Improving a Nanobody Against a Nucleotidyltransferase Domain Protein

The starting design is a nanobody that meets its target, a nucleotidyltransferase domain protein from Acididesulfobacillus acetoxydans, with all three CDR loops. All structures and effects on binding here are computational predictions, plausible estimates rather than measured results.

Target sequence: MLAFEAEIADITRQIGERFNPEQVYLFGSCAKGWAHSRSDIDLCIIMPTRDKRVLVRDMLLELNYERDVDIVVYTPEEWSKHSQDPSTFANVIRRTGVKLRG

Starting nanobody: QVQLQESGGGLVQPGGSLRLSCAASGRASSISTMGWFRQAPGKGREFVASILKIISLTDYTDSVKGRFTISRDNAKNTMYLQMNNLKPEDTATYYCARNDYYDESNSAENYDHWGQGTQVTVSS

Folding the sequences together gives this model.
Amino acid sequence: MLAFEAEIADITRQIGERFNPEQVYLFGSCAKGWAHSRSDIDLCIIMPTRDKRVLVRDMLLELNYERDVDIVVYTPEEWSKHSQDPSTFANVIRRTGVKLRG
Amino acid sequence: QVQLQESGGGLVQPGGSLRLSCAASGRASSISTMGWFRQAPGKGREFVASILKIISLTDYTDSVKGRFTISRDNAKNTMYLQMNNLKPEDTATYYCARNDYYDESNSAENYDHWGQGTQVTVSS
């Protein structure tokens, strides 16, 4: 069972509607069931972009959320390459995260 | 506000060891990365090592692999760089840095917060 399921579902819906990513993963303490009242929602977004930092900024400004949200972005090309390499963070997210979209 | 304070630099003979510390203040997200960069006179800042907070994932530039170890003490909010078997080529100002956004790239451009630097000199 995911911690904060209603909040996570709502932010995922907003991300889908406004940004239409190819995939979304939940990771971190919420995905592992270790979350507590001050835990962040940690999201990994896979979608095309020319500038990942600008995309993250835009998401954090445009989305409606109450608790802190952390966002990591991979382009589809980066995700394909890194998610299969056991030495990378992308691989950890793929193996241990919860896919929310895609 | 994030503040980063390096310490532990000094003069050492080739083959010697030093341990650098970086004390950090301020809150860090689970996806923050801390790293060490170095700059020799007349050169740009070069990536040395990094550690991702959430899973303690480390990375190193090739020239220091097997000699340097990055680590983190979460309770003290302090990052360390253990430098063994030091060579004259390791002489540089070493900077602690932090990025609150994760990227697989270790480019200096990705780091938002920087310390003032500590000098490491390896000389006979």

Numbering runs sequentially along each chain rather than by an antibody scheme. CDR1 hydrogen-bonds to the target's D42 and D70 and rests against its F27 and V72. CDR2 gathers aliphatic side chains around target F89. CDR3 reaches from that same ring to target Y74 and H82, and forms salt bridges with target K52 and R53. Each candidate carries substitutions in the nanobody and is compared with the parent, the best design so far.

Candidate 1 is I54M/L57F/Y101W/Y102S. In CDR2, I54 lies against target F27 and F89, and L57 against target T88 and F89. In CDR3, Y101 contacts target K52 and V56, and Y102 target V72 and F89. The candidate ranks far worse and is dropped. The model cannot place it reliably, so no new contacts can be read and no single substitution blamed.

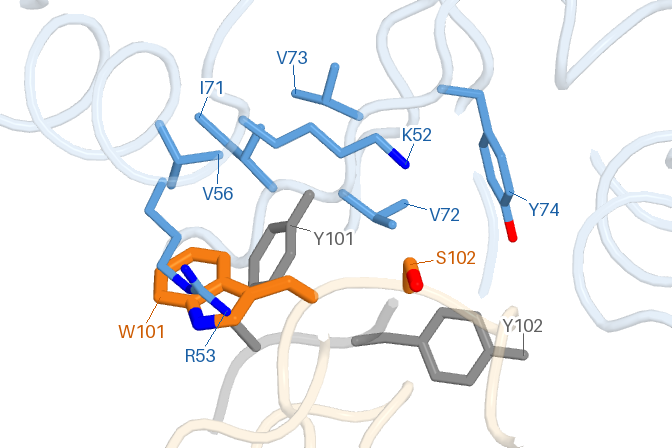
Y101W and Y102S near target K52, V56 and V72, with old side chains gray, new ones orange and target residues blue. Dashes in these pictures mark polar contacts in a single prediction; some don't hold up in repeat predictions, and the text doesn't count them.

Candidate 2, I54Y/L57H/N110Y/D112S, changes the same CDR2 pair and both N110 and D112, which meet target R53 through a backbone hydrogen bond and a salt bridge, respectively. It scores far below the parent, which stays. Its position on the target is also uncertain. Polar rings in a nonpolar cluster and the removal of a paired charge are both possible causes.

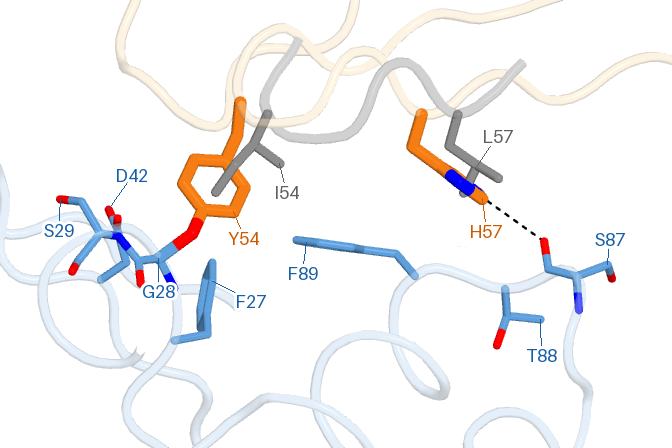
I54Y and L57H near target F27, T88 and F89.

Candidate 3, Y101F, removes the hydroxyl from the ring lying against target K52 and V56. It ranks better and becomes the parent. F101 keeps both contacts and adds target R53, although the nanobody's N99 loses its hydrogen bond to that arginine and its D103 now lies near the like-charged target E78. A plain ring probably suits a surface made of valine and the carbon stems of lysine and arginine.

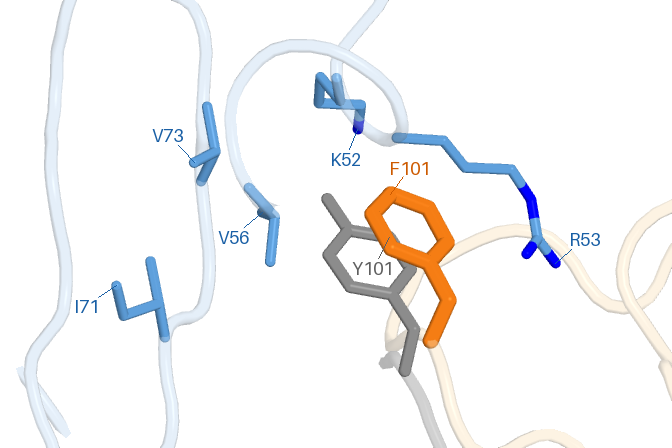
Y101F beside target K52, R53 and V56.

Candidate 4, I31V, shortens the CDR1 residue nestled among target F27, D70 and V72. The predicted effect is negative, so isoleucine stays. Valine reaches the same neighbors, but with one carbon fewer it may fill the space less well.

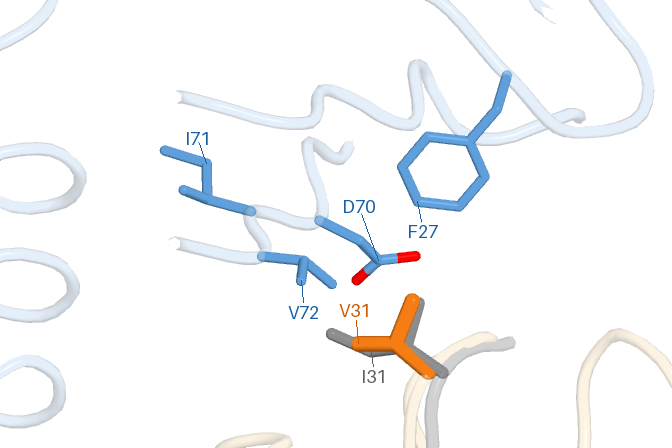
I31V among target F27, D70 and V72.

Candidate 5, I31H, puts a polar ring at that same site. It ranks far lower and is discarded. Histidine hydrogen-bonds to target D70 and contacts target V72 and F89, but the nanobody shifts. Despite some new contacts elsewhere, its S30 loses the bonds to target D42 and D70, and its I54 leaves target F27. Together with the valine result, this suggests that the site favors isoleucine's particular size and shape.

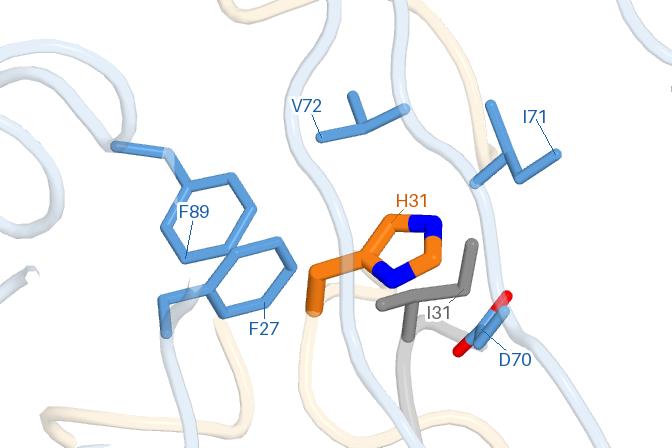
I31H near target F27, D70, V72 and F89.

Candidate 6, I55Y, replaces a CDR2 residue resting on target F89 and V92. It scores above the parent and takes its place. Tyrosine retains both contacts and adds a hydrogen bond to the backbone of target G28. The likely advantage is that one side chain now covers the nonpolar patch and reaches a polar partner beside it.

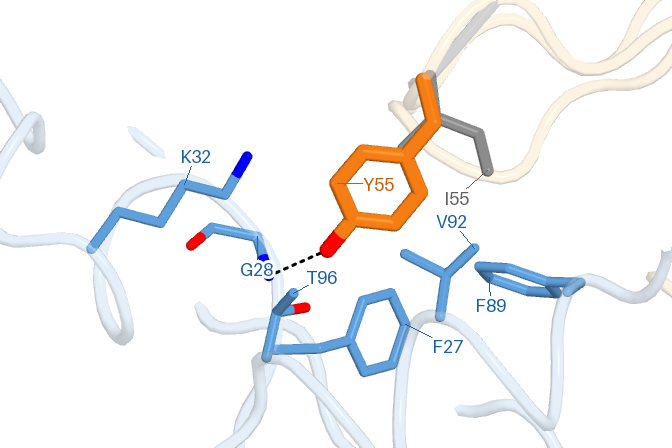
I55Y near target G28, F89 and V92.

Candidate 7 is S29T/S32T/N99G/S105D. S29 in CDR1 grazes target D70 and N99 in CDR3 grazes target R53, while S32 and S105 have no lasting contact. The predicted effect is positive, and all four are carried forward. Of the new residues, only T29 brushes the target, at D40 and D70. Elsewhere, the nanobody's E104 gains a hydrogen bond to the backbone of target A90, and the backbone of its E109 bonds to target R53, while its S30 lets go of target D70. The loops may settle more favorably, but no one substitution can be credited.

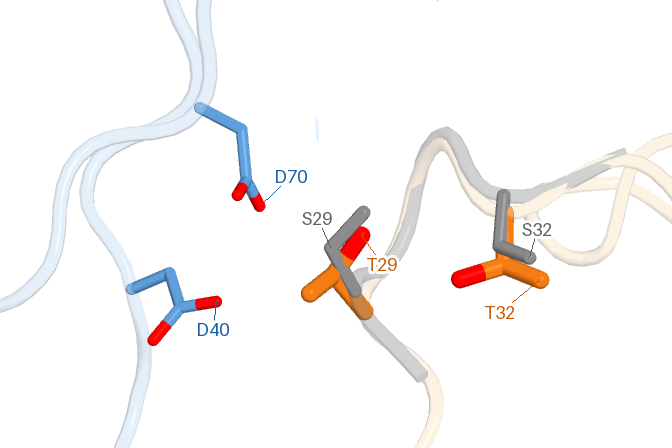
S29T and S32T, with target D40 and D70.

Candidate 8, L52W, enlarges a CDR2 residue that contacts target F89. It ranks far worse, and leucine is kept. Tryptophan still meets F89 and finds no further partner. The contacts do not explain so large a drop, though the bulky ring may crowd the loop.

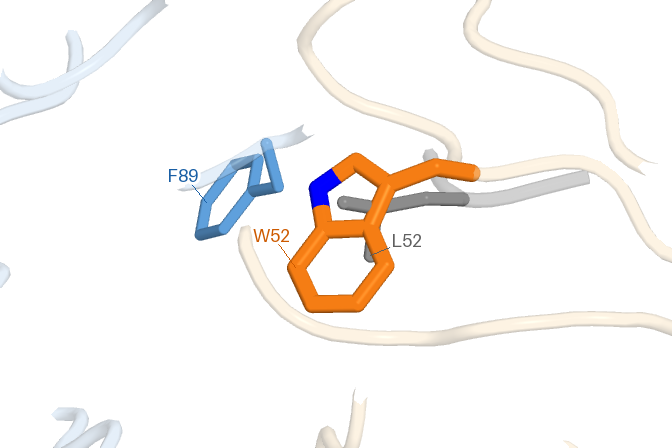
L52W beside target F89.

Candidate 9, Y55V, replaces the tyrosine that bonds to target G28 and covers target F89 and V92. It scores below the parent and is set aside. Valine holds only F89, and new contacts from the nanobody's L57 and E104 to target T88 apparently do not compensate. As with isoleucine earlier, a short branched side chain seems to lack the reach this position rewards.

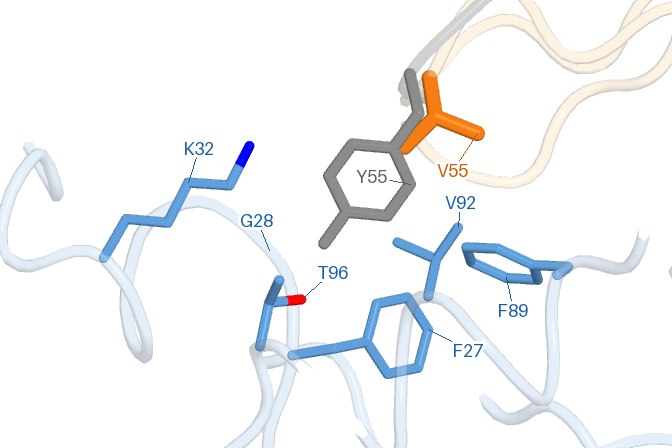
Y55V near target G28, F89 and V92.

Candidate 10, F101A, removes the ring lying across target K52, R53 and V56. It ranks lower, so phenylalanine remains. Alanine only skims R53, and the nanobody's E109 loses its backbone bond to that residue. Since phenylalanine outranks both tyrosine and alanine, broad nonpolar coverage is probably what matters here.

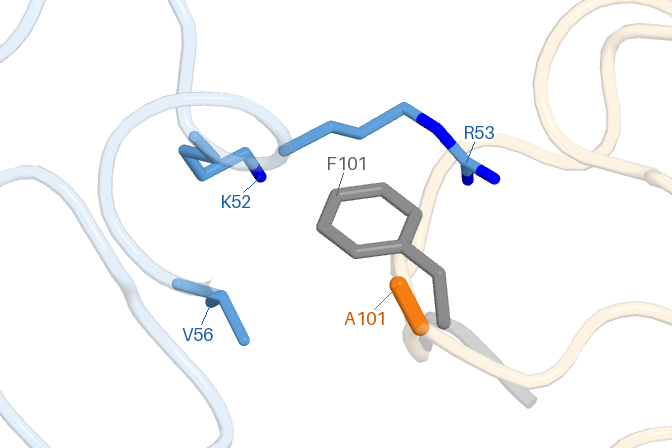
F101A beside target K52, R53 and V56.

Candidate 11 is R27Q/I31K/L57F/D112N. In the parent, R27 of CDR1 lies near the like-charged target R38, I31 sits among target F27, D70 and V72, L57 contacts target F89, and D112 pairs with target R53. The predicted effect is strongly negative, and the parent stands. Q27 and N112 make no lasting contact, K31 only grazes target V56, D70 and I71, and F57 spreads over target T88, F89 and V92. Losing the packing at 31 and the salt bridge may outweigh any relief of repulsion, but these effects cannot be separated.

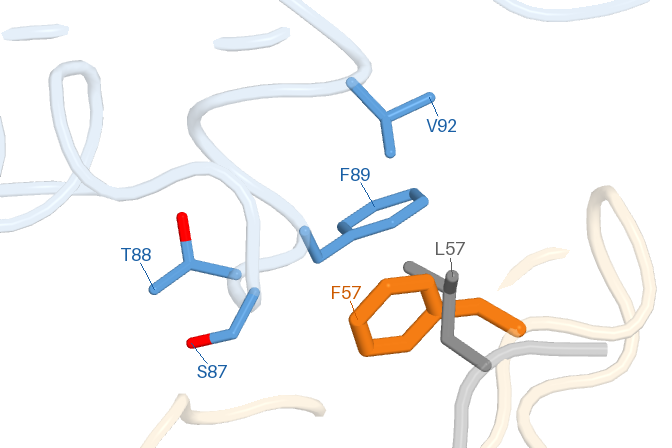
L57F near target T88, F89 and V92.

Candidate 12, T29S/T32S/Y55I/T58I, restores three starting residues and alters T58 in CDR2. T29 brushes target D40 and D70, Y55 engages target G28, F89 and V92, and the other two have no stable contact. It ranks worse and is not kept. I55 preserves the nonpolar contacts but gives up the bond to G28, while S29 skims only D70. This agrees with the earlier comparisons at 55, although the other substitutions may contribute.

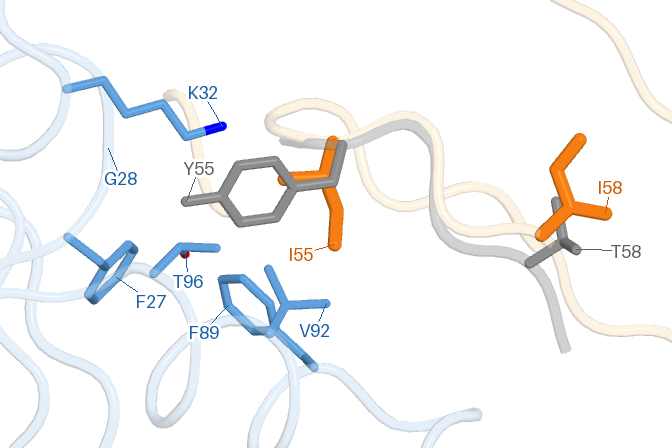
Y55I and T58I, with target G28, F89 and V92.

Candidate 13, D103E, lengthens a CDR3 acid that pairs with target K52 and lies near target E78. It scores about level with the parent, so aspartate stays. Glutamate adds packing against K52 but keeps both the salt bridge and the nearby like charge. With the electrostatics much the same, the extra length seems to matter little.

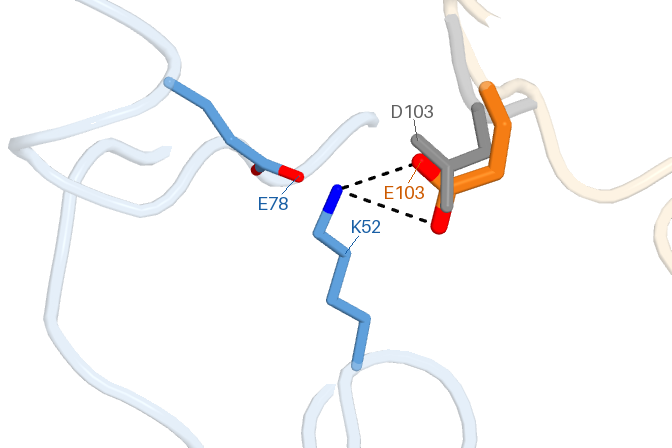
D103E with target K52 and E78.

Candidate 14, E109P, changes a CDR3 residue whose backbone bonds to target R53. The predicted effect is neutral, and the parent is retained. Proline keeps the bond, presumably because it uses the backbone carbonyl and needs nothing from the side chain.

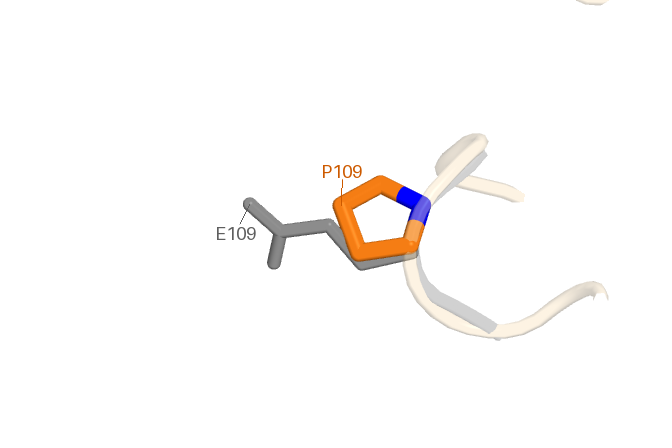
E109P, with no target residue near enough to be drawn.

Candidate 15, S30W, replaces the CDR1 serine that hydrogen-bonds to target D42. It scores far below the parent and is dropped. Tryptophan loses the bond and makes only glancing contact with target D42 and D70. A small hydroxyl probably fits this acidic patch much better than a large, mostly nonpolar ring.

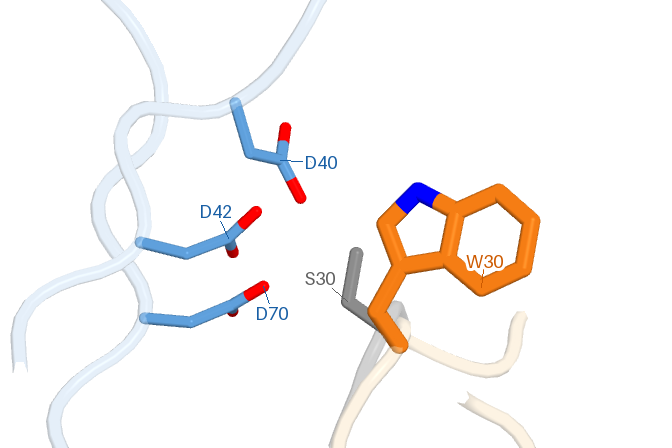
S30W near target D40, D42 and D70.

Candidate 16 is I31V/Y55Q/Y102G/D103E. I31 contacts target F27, D70 and V72, Y55 target G28, F89 and V92, Y102 target V72 and F89, and D103 target K52. It ranks far lower, leaving the parent unchanged. No dependable pose emerges. On their own, I31V is unfavorable and D103E neutral, so removing both aromatic rings plausibly accounts for the further decline.

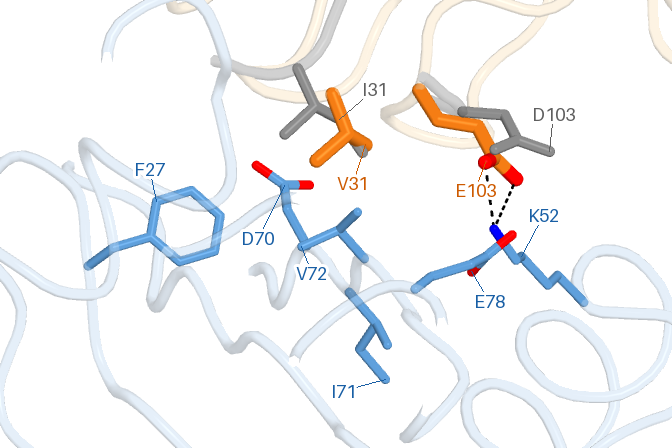
I31V and D103E, with target F27, K52, D70, V72 and E78.

Candidate 17 is L57M/F101Y/Y102A/E104L. L57 rests on target F89, F101 on target K52, R53 and V56, and Y102 on target V72 and F89. E104 contacts target H82 and hydrogen-bonds to target Y74 and the A90 backbone. The candidate ranks far worse and is discarded. M57 adds target T88 and V92, but Y101 loses K52, A102 only skims its partners, and L104 makes no lasting contact. The combined losses along CDR3 likely dominate.

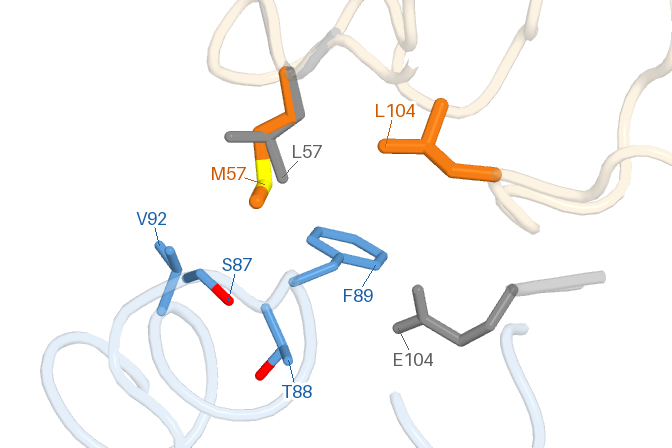
E104L and L57M near target T88, F89 and V92, with the old binder laid onto the new pose.

The best design overall is candidate 7, which carries S29T/S32T/I55Y/N99G/Y101F/S105D. It ranks far better than the starting design, and its interface is predicted with confidence.

Final nanobody: QVQLQESGGGLVQPGGSLRLSCAASGRATSITTMGWFRQAPGKGREFVASILKIYSLTDYTDSVKGRFTISRDNAKNTMYLQMNNLKPEDTATYYCARGDFYDEDNSAENYDHWGQGTQVTVSS

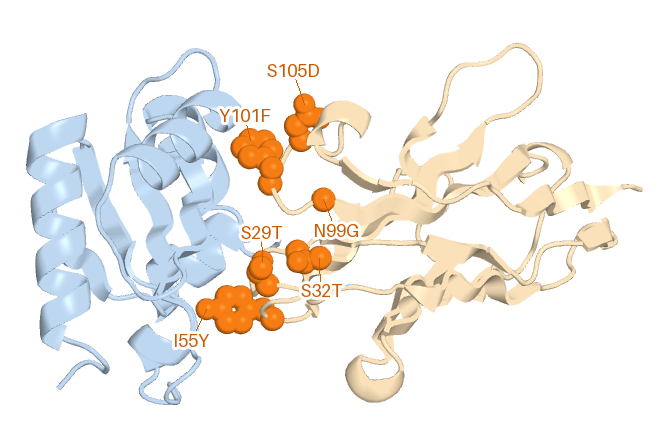
The final complex, with the target pale blue, the binder pale orange and side chains that differ from the start as orange spheres.

The predictions favor a binder that covers the target's nonpolar patch of F27, V72, F89 and V92 with closely fitted side chains. Here that means isoleucine at 31, leucine at 52 and a tyrosine at 55 that also reaches the target's G28 backbone. The nanobody's I54, L57 and Y102 complete the cover, though none is tested alone. The target's K52, R53 and V56 favor phenylalanine at 101, and its acidic D42 favors a small hydrogen-bonding residue at 30.

Around this core, the modelled interface uses acids at 103 and 112 to pair with target K52 and R53, and glutamate at 104 to bond to target Y74 and A90. Position 103 tolerates either acid, and 109 tolerates proline. The predictions argue against tryptophan at 30 or 52, valine or histidine at 31, smaller side chains at 55 or 101, and replacing several contact residues at once.